# A nanobody against a bacterial winged helix-turn-helix regulator: a review of the binding loops

The target is a winged helix-turn-helix transcriptional regulator from Bacteria, a member of a well-known family of DNA-binding proteins. The sequence shown may be one domain of it.

Target sequence: MFERCLYFNSNALVRKVNQTWKQAFKEVGLSPSHAYLLRLVIATPGLSQQMIADELNLEKSTVTRFIDKMEGEGYLTREILSNRQTREHNIYPTDKALALSDKLEAIGDRLYADMLNAVGDDDLKQLVSALRQTSEKF

The binder is a nanobody, a single antibody domain that holds its target mainly through three loops, CDR1, CDR2 and CDR3.

Starting binder sequence: QVQLVESGGGLVRPGGSLRLSCAASGSVGKIYSWGWYRQAPGKQRELVARITRIGITNYADSVKGRFTISRDNAKNAVYLQMNSLKPEDTAVYYCNALIYQGSFYDYWGQGTQVTVSS

The predicted pose of the binder on its target:
């Protein structure tokens, strides 16, 4: 009945994707949202909260809440040493986060491989490309 | 120990161009990001441009379309190409690098003066 409807089909897909990602990241005790925050900060330390929000396509208030949670669990910090007394409130990974990095990336790689196996290489790449292009139009 | 040395500052007329350079020397660990900041008299230091290890760039709104940050990992260097300079761009420009050497450390250069005469 709703075969042409973007809203209907995208939400149906997202529900299945969210369940799969949630199950995968249980092995590190993280939600997918927190795992993606950590992956970003590990790959690019020293981003501001606004830069993180822009990269994750999230509201700044949501990012602040996630950062506070991850700082409280010892994964992130706002404080580093400097050769000058100047501070920006940028976000850095701790050694605890750096130690988790390989496992986080392995989970991501396994999820990607599972999607390739379930959907097919050409179909998955075309779908992801179309999603990215369509998202830019909004 | 790491030292950041800026060069390329100077006096230029409005509409002119300058290219700032900054190189890291010493026992340089892994450089995760580079930044250019500036401080005009009586104002707080502000971010001008930043480039991360994976190529994410961020620019101050006042310089978008006029300034371009780039990095050369082989030379441990960062550059700021400044075009269409305005008197409002007059400031001391500071090089910044985020470096990992067993922990993250935020290194700053001594600064280079850029003056756009009106």
């Amino acid at each position: 009945m709703f075969e042409r409807c973007l809203y209907f089909n995208s939400n149906a897909l997202v529900r299945k994707v969210n369940q799969t990602w949630k199950q995968a990241f249980k092995e590190v005790g993280l939600s997918p949202s927190h795992a993606y925050l950590l992956r970003l900060v590990i790959a690019t330390p020293g981003l501001s909260q606004q830069m993180i929000a822009d990269e994750l396509n999230l509201e700044k208030s949501t990012v602040t809440r996630f950062i506070d949670k991850m700082e409280g669990e010892g994964y992130l910090t706002r404080e580093i040493l400097s050769n000058r007394q100047t501070r920006e409130h940028n976000i850095y990974p701790t050694d605890k986060a750096l130690a988790l990095s390989d496992k986080l990336e392995a989970i991501g790689d396994r999820l990607y491989a599972d999607m390739l196996n379930a959907v097919g290489d050409d179909d998955l790449k075309q779908l992801v490309s179309a999603l990215r292009q369509t998202s830019e139009k909004f | 120990q790491v030292q950041l040395v800026e060069s390329g500052g100077g006096l230029v007329r409005p509409g002119g161009s300058l290219r700032l350079s900054c190189a890291a020397s010493g026992s340089v660990g892994k450089i995760y990001s580079w930044g250019w900041y500036r401080q005009a008299p009586g104002k707080q230091r502000e971010l001008v441009a930043r480039i991360t290890r994976i190529g994410i760039t961020n620019y101050a709104d006042s310089v978008k379309g006029r300034f371009t940050i780039s990095r050369d990992n082989a030379k441990n260097a960062v550059y700021l190409q400044m075009n269409s300079l305005k008197p409002e761009d007059t400031a001391v420009y500071y090089c910044n690098a985020l470096i990992y050497q067993g922990s993250f450390y935020d290194y700053w250069g001594q600064g280079t003066q850029v003056t756009v005469s009106s």

Residues are numbered sequentially along each chain as shown, not by an antibody scheme.

The site on the target is a mostly greasy patch with exposed backbone. Ile42 and Ala43 close a helix, and Thr44, Pro45 and Gly46 follow. Tyr92 and Pro93 lie on a strand nearby, with Asp95 and Leu98 on the next helix and Leu81 and Ser82 in a loop at the edge. In the starting complex, the binder's CDR1 and CDR2 covered the stretch around Pro45, while CDR3 reached across Pro45 to Tyr92, Pro93 and Leu98.

Structures and effects alike come from a structural model: they are plausible predictions, and none has been checked by experiment. Each mutant was compared with the baseline, the best design up to that point, and a replacement was carried forward only if it was predicted to improve on it.

## L98F

After L98F, the predicted affinity for the target was lower. The binder's Leu98, in CDR3, had packed against the target's Pro45 and Tyr92. The model could not place the mutant with confidence, so no new contacts can be read. Phenylalanine is also greasy but bulkier, and the likely problem was room rather than polarity. Leu98 stayed in the baseline.

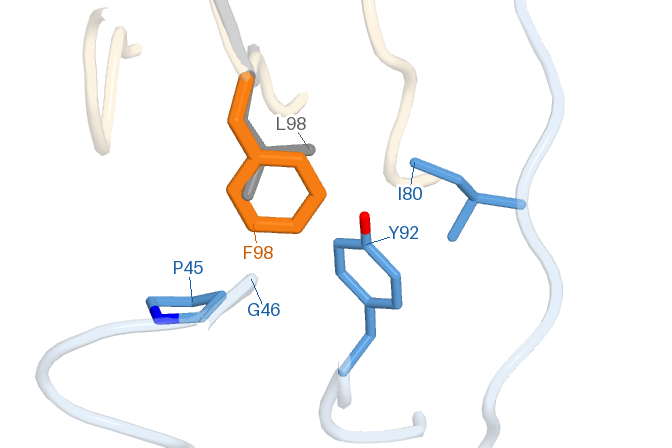
Close-up of L98F laid onto the earlier design's pose, with the old side chain gray, the new one orange, and the target's Pro45, Gly46, Ile80 and Tyr92 blue. Dashes in these pictures mark polar contacts in a single prediction; the text counts only contacts that most of the models share.

## F104I

F104I appeared detrimental to binding in the model. Phe104, also in CDR3, had lain against the target's Pro45 and Pro93. Isoleucine keeps the greasy character but gives up the flat aromatic ring, which may be what these prolines favored. The mutant's pose was too uncertain to test that idea directly. Phe104 was kept.

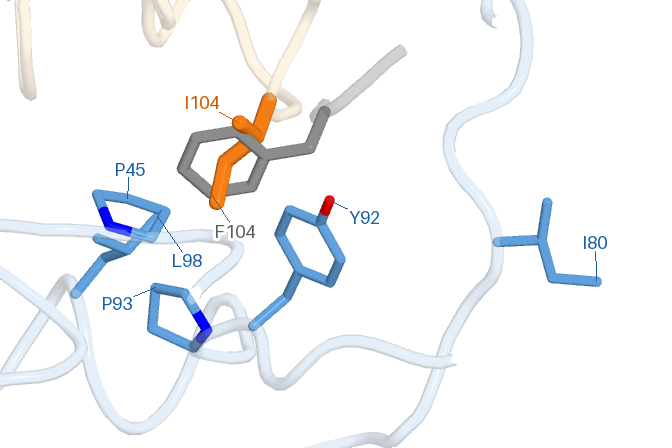
Close-up of F104I, with the target's Pro45, Ile80, Tyr92, Pro93 and Leu98.

## R53V

From what the model says, R53V likely had no effect on binding. Arg53, in CDR2, had used its side chain to hydrogen-bond to the backbone of the target's Ala43. Valine cannot make that bond and only grazed Ala43. The hydrogen bond was therefore probably worth little in this setting. With no gain predicted, the baseline kept Arg53.

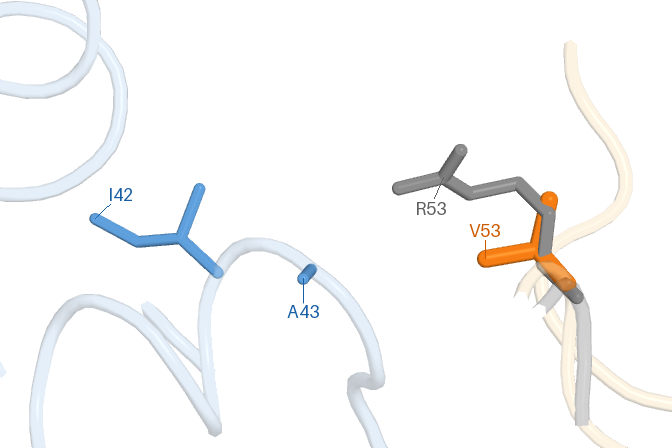
Close-up of R53V, with the target's Ile42 and Ala43.

## R50T

In this model, R50T appeared to leave the binder worse at binding the target. Arg50, at the start of CDR2, had packed on the target's Gly46, and its side chain had hydrogen-bonded to the backbone of Pro45 and Gly46. Threonine is polar but much shorter and uncharged, so it probably could not replace those contacts. No reliable pose emerged to show what it did instead. Arg50 remained.

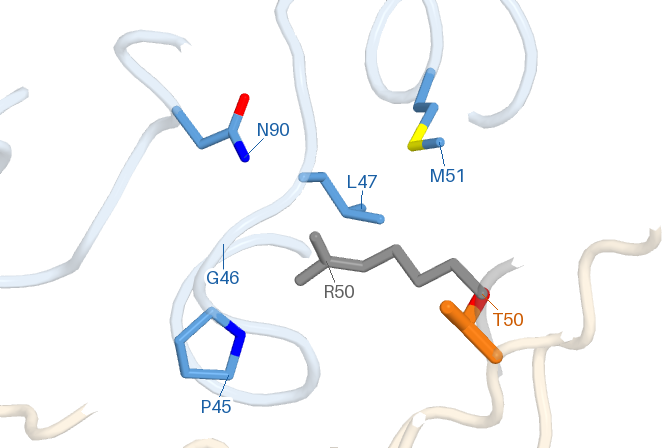
Close-up of R50T, with the target's Pro45, Gly46, Leu47, Met51 and Asn90.

## F104W

The binder was altered by F104W, and its predicted grip on the target was thereby tightened. Phe104 had packed on the target's Pro45 and Pro93. Trp104 kept both contacts, added Tyr92, and hydrogen-bonded through its side chain to the backbone of Pro93. Tryptophan offers a larger aromatic surface and a polar N–H that phenylalanine lacks, which probably explains the gain.

Elsewhere, the binder's Ile54 gained packing on Ala43, while Tyr105 and Asp106 lost contacts with Leu81 and Ile80. A close approach between the binder's Arg45 and the target's Arg84, both positively charged, also disappeared. Trp104 was carried forward in the new baseline.

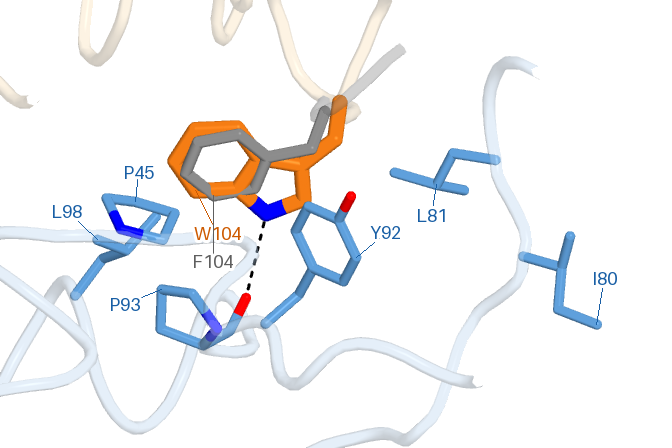
Close-up of F104W, with the target's Pro45, Ile80, Leu81, Tyr92, Pro93 and Leu98.

## W104R

Upon W104R, the complex with the target was predicted to form far less readily. Trp104 had been packing on Pro45, Tyr92 and Pro93 while bonding to the backbone of Pro93. Arginine can form hydrogen bonds, but it brings a positive charge and no aromatic ring to a largely greasy pocket, a likely mismatch. The model gave no dependable position for it. Trp104 stayed.

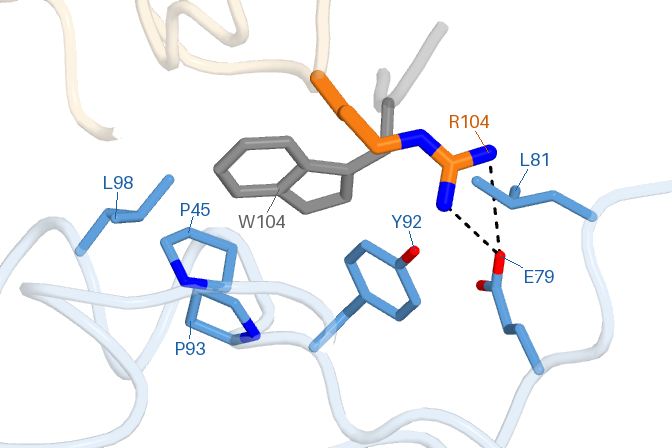
Close-up of W104R, with the target's Pro45, Glu79, Leu81, Tyr92, Pro93 and Leu98.

## Y100E

After Y100E, the predicted affinity for the target was far lower. Tyr100, in CDR3, had hydrogen-bonded to the target's Asp95 and packed on the target's Leu98. Glutamate would put a negative charge near the negatively charged Asp95 and remove the ring that covered Leu98. Repulsion and lost packing are both reasonable suspects, though the mutant had no trustworthy pose to separate them. Tyr100 was retained.

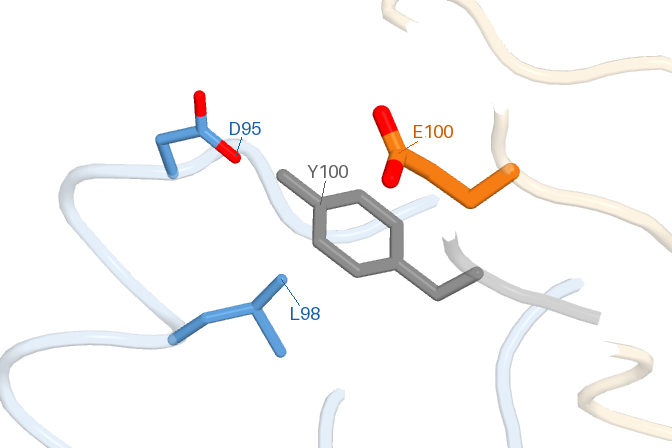
Close-up of Y100E, with the target's Asp95 and Leu98.

## Y100W

Y100W appeared inconsequential for binding in the model. Tyr100 had made a hydrogen bond to the target's Asp95 and packed on Leu98. Trp100 lost the bond but packed on both residues. The broader aromatic surface may have made up for the missing bond. The baseline kept Tyr100.

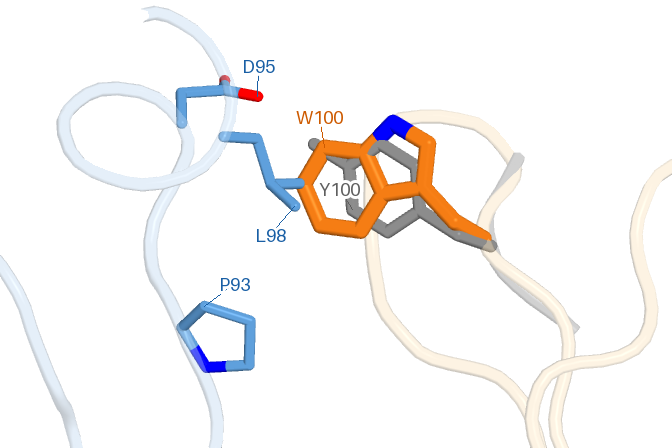
Close-up of Y100W, with the target's Pro93, Asp95 and Leu98.

## R50S

From what the model says, R50S likely diminished binding by a large margin. In this baseline, the side chain of Arg50 hydrogen-bonded to the backbone of the target's Gly46. Serine is polar too, but it is small and uncharged. As with threonine earlier, the likely shortfall was reach, and again the mutant could not be positioned with confidence. Arg50 stayed in place.

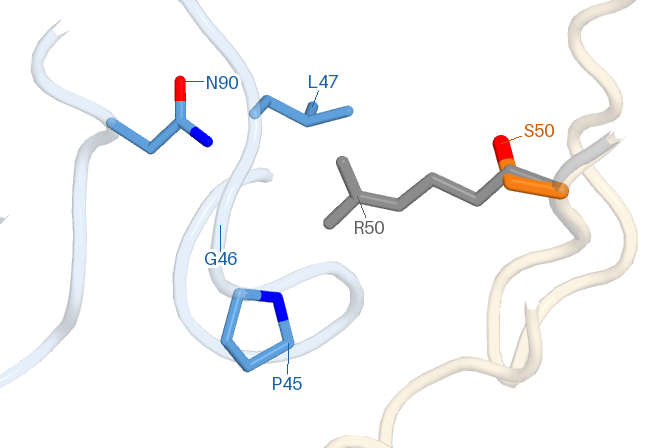
Close-up of R50S laid onto the earlier design's pose, with the target's Pro45, Gly46, Leu47 and Asn90.

## L98W

In this model, L98W appeared to leave the binder far worse at binding the target. The binder's Leu98 still packed on Pro45 and Tyr92 in the baseline. Tryptophan is much larger, and its bulk was probably hard to fit there, in keeping with the result for phenylalanine. Its pose was unresolved, so a clash remains an inference. Leu98 was kept.

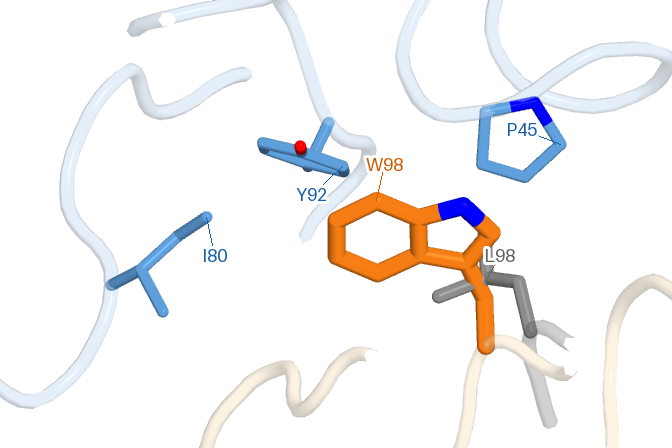
Close-up of L98W, with the target's Pro45, Ile80 and Tyr92.

## R53K

The binder was altered by R53K, yet its predicted grip on the target was kept about as it was. Arg53 had packed on the target's Ala43, and Lys53 made only a glancing contact there. Both side chains are long and positively charged, and neither seems to have been well used at this spot. Arg53 remained in the baseline.

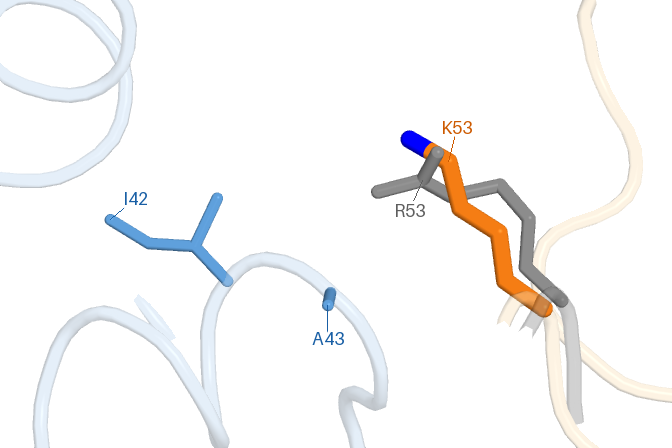
Close-up of R53K, with the target's Ile42 and Ala43.

## T52Y

Upon T52Y, the complex with the target was predicted to form more readily. Thr52, in CDR2, had packed only on the target's Thr44. Tyr52 covered Thr44 and Pro45 together, and its larger aromatic side chain probably accounts for the added contact.

Nearby binder contacts also shifted: Tyr32 gained packing on the target's Leu98, Tyr100 gained packing on Asp95, and Ile56 moved from Glu55 to Thr44. Tyr52 joined Trp104 in the new baseline.

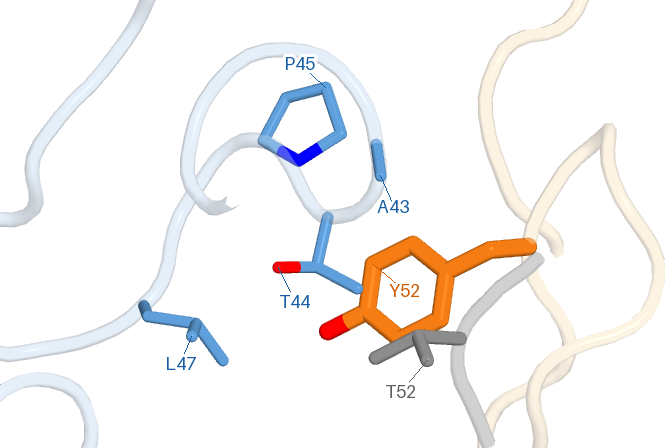
Close-up of T52Y, with the target's Ala43, Thr44, Pro45 and Leu47.

## Y52L

After Y52L, the predicted affinity for the target was far lower. Tyr52 had packed on Thr44 and Pro45, whereas Leu52 kept only Thr44. Leucine is greasy but has no ring, which suggests that the aromatic face mattered against Pro45. The binder also lost packing by Arg45 on Gln85, Ile56 on Thr44 and Tyr100 on Asp95. Tyr52 was retained.

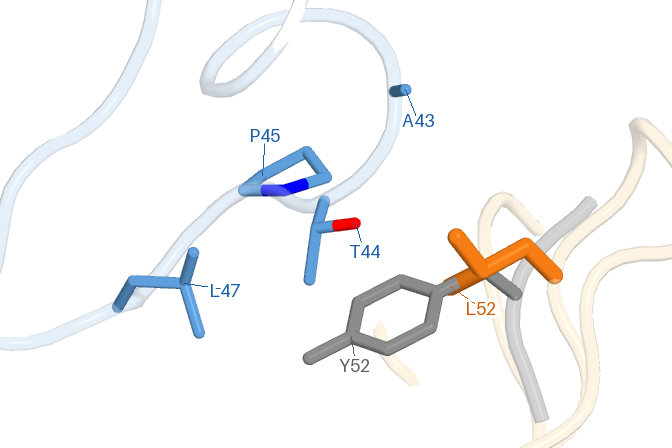
Close-up of Y52L, with the target's Ala43, Thr44, Pro45 and Leu47.

## R53W

R53W appeared beneficial to binding in the model. In this baseline, Arg53 had no steady contact with the target. Trp53 packed on Ile42 and Ala43, and its side chain hydrogen-bonded to the backbone there. A large aromatic side chain with a polar N–H probably suits this greasy helix end better than a charged, flexible one. The binder's Arg45 lost its packing on Gln85. Trp53 was carried forward alongside Trp104 and Tyr52.

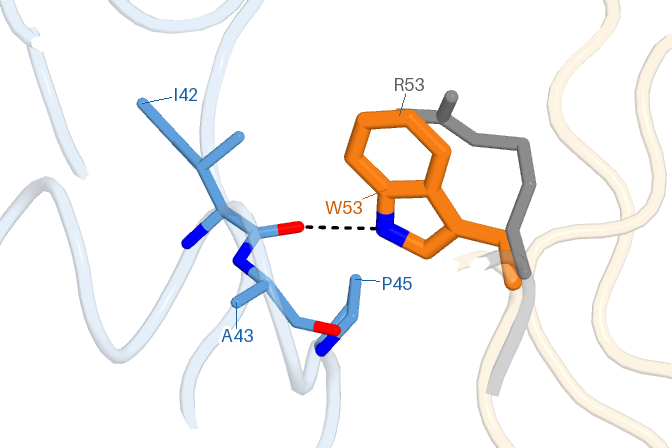
Close-up of R53W, with the target's Ile42, Ala43 and Pro45.

## W104F

From what the model says, W104F likely diminished binding by a large margin. Phe104 still packed on Pro45, Tyr92 and Pro93, but the side-chain hydrogen bond to the backbone of Pro93 was gone. That loss is a likely contributor, since phenylalanine has no N–H to offer.

It was not the only change. Tyr32 lost the target's Leu98, Tyr52 lost Pro45, and Trp53 lost its bond to the backbone of Ile42. New contacts from the binder's Tyr37 to Thr86 and Glu88 did not make up the difference. Trp104 stayed.

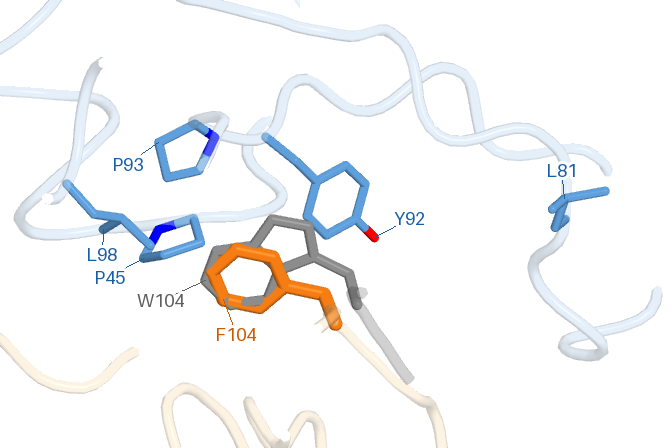
Close-up of W104F, with the target's Pro45, Leu81, Tyr92, Pro93 and Leu98.

## Y52F

In this model, Y52F appeared to leave the binder about as good at binding the target as before. Tyr52 and Phe52 packed on the same two residues, Thr44 and Pro45. The two side chains differ only by a hydroxyl, so the ring probably does most of the work here. The baseline kept Tyr52.

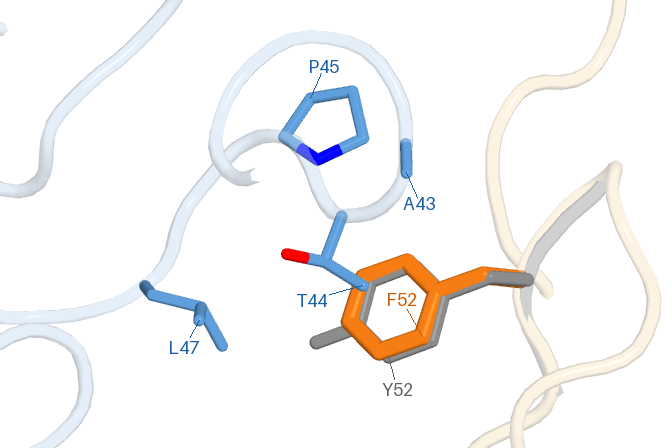
Close-up of Y52F, with the target's Ala43, Thr44, Pro45 and Leu47.

## Y52L with Trp53 in place

The binder was altered by Y52L, this time with Trp53 present, and its predicted grip on the target was greatly loosened. Leu52 again held Thr44 but lost Pro45. Trp53 also lost its packing on Ala43, and Ile56 its packing on Thr44. Leucine's missing ring remains the simplest explanation. Tyr52 was kept.

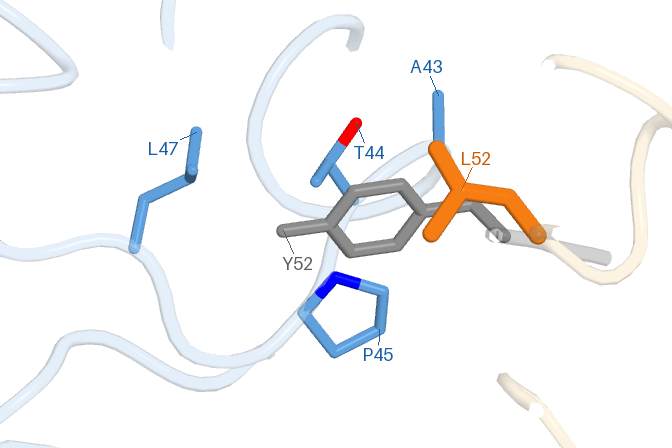
Close-up of Y52L in the baseline carrying Trp53, with the target's Ala43, Thr44, Pro45 and Leu47.

## Y32L

Upon Y32L, the complex with the target was predicted to form far less readily. Tyr32, in CDR1, had packed on the target's Pro45 and Leu98. Leu32 made no steady contact with the target, and Trp53 lost its packing on Ala43. The smaller, ring-free side chain probably could not cover the same surface. Tyr32 remained.

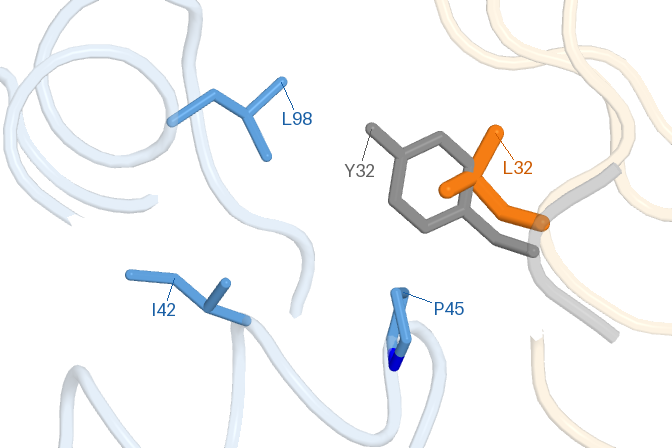
Close-up of Y32L, with the target's Ile42, Pro45 and Leu98.

## The design that came through

The overall best was the mutant carrying F104W/T52Y/R53W, predicted to bind far better than the starting design.

Final binder sequence: QVQLVESGGGLVRPGGSLRLSCAASGSVGKIYSWGWYRQAPGKQRELVARIYWIGITNYADSVKGRFTISRDNAKNAVYLQMNSLKPEDTAVYYCNALIYQGSWYDYWGQGTQVTVSS

In its confidently modelled complex, Trp53 and Ile54 covered the helix end at Ile42 and Ala43, and Tyr52 and Ile56 covered Thr44. Tyr32, Tyr52, Leu98 and Trp104 of the binder converged on Pro45, while Tyr100 engaged Asp95 and the target's Leu98.

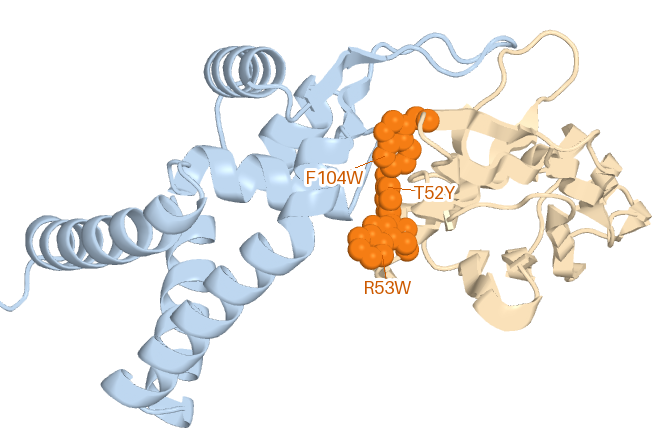
The whole final complex, with the target pale blue, the binder pale orange, and the side chains that differ from the start shown as orange spheres.

## What this target wants from a binder

The predictions favor aromatic side chains around Pro45, with a few well-placed hydrogen bonds to the target's backbone. Position 104 carries much of the interface and favors tryptophan, which combines a broad ring with a side-chain bond to Pro93. Phenylalanine was weaker in both comparisons, and isoleucine and arginine also fell short of the aromatic residues they replaced.

Position 52 wants a ring against Thr44 and Pro45. Tyrosine and phenylalanine looked interchangeable, while leucine failed twice. Position 32 favors tyrosine over leucine, though only that one swap was tried.

Position 53 is more forgiving: arginine, valine and lysine were roughly equal in the earlier baselines, and tryptophan improved on arginine once Trp104 and Tyr52 were present. Position 100 accepts tyrosine or tryptophan, but a negative charge beside Asp95 is best avoided.

Two positions call for restraint. Position 98 favors leucine, and larger aromatic residues were predicted to hurt. Position 50 favors arginine over the short threonine and serine. The reason is less settled there, because neither mutant had a reliable pose and Arg50 is not among the main contacts of the final complex.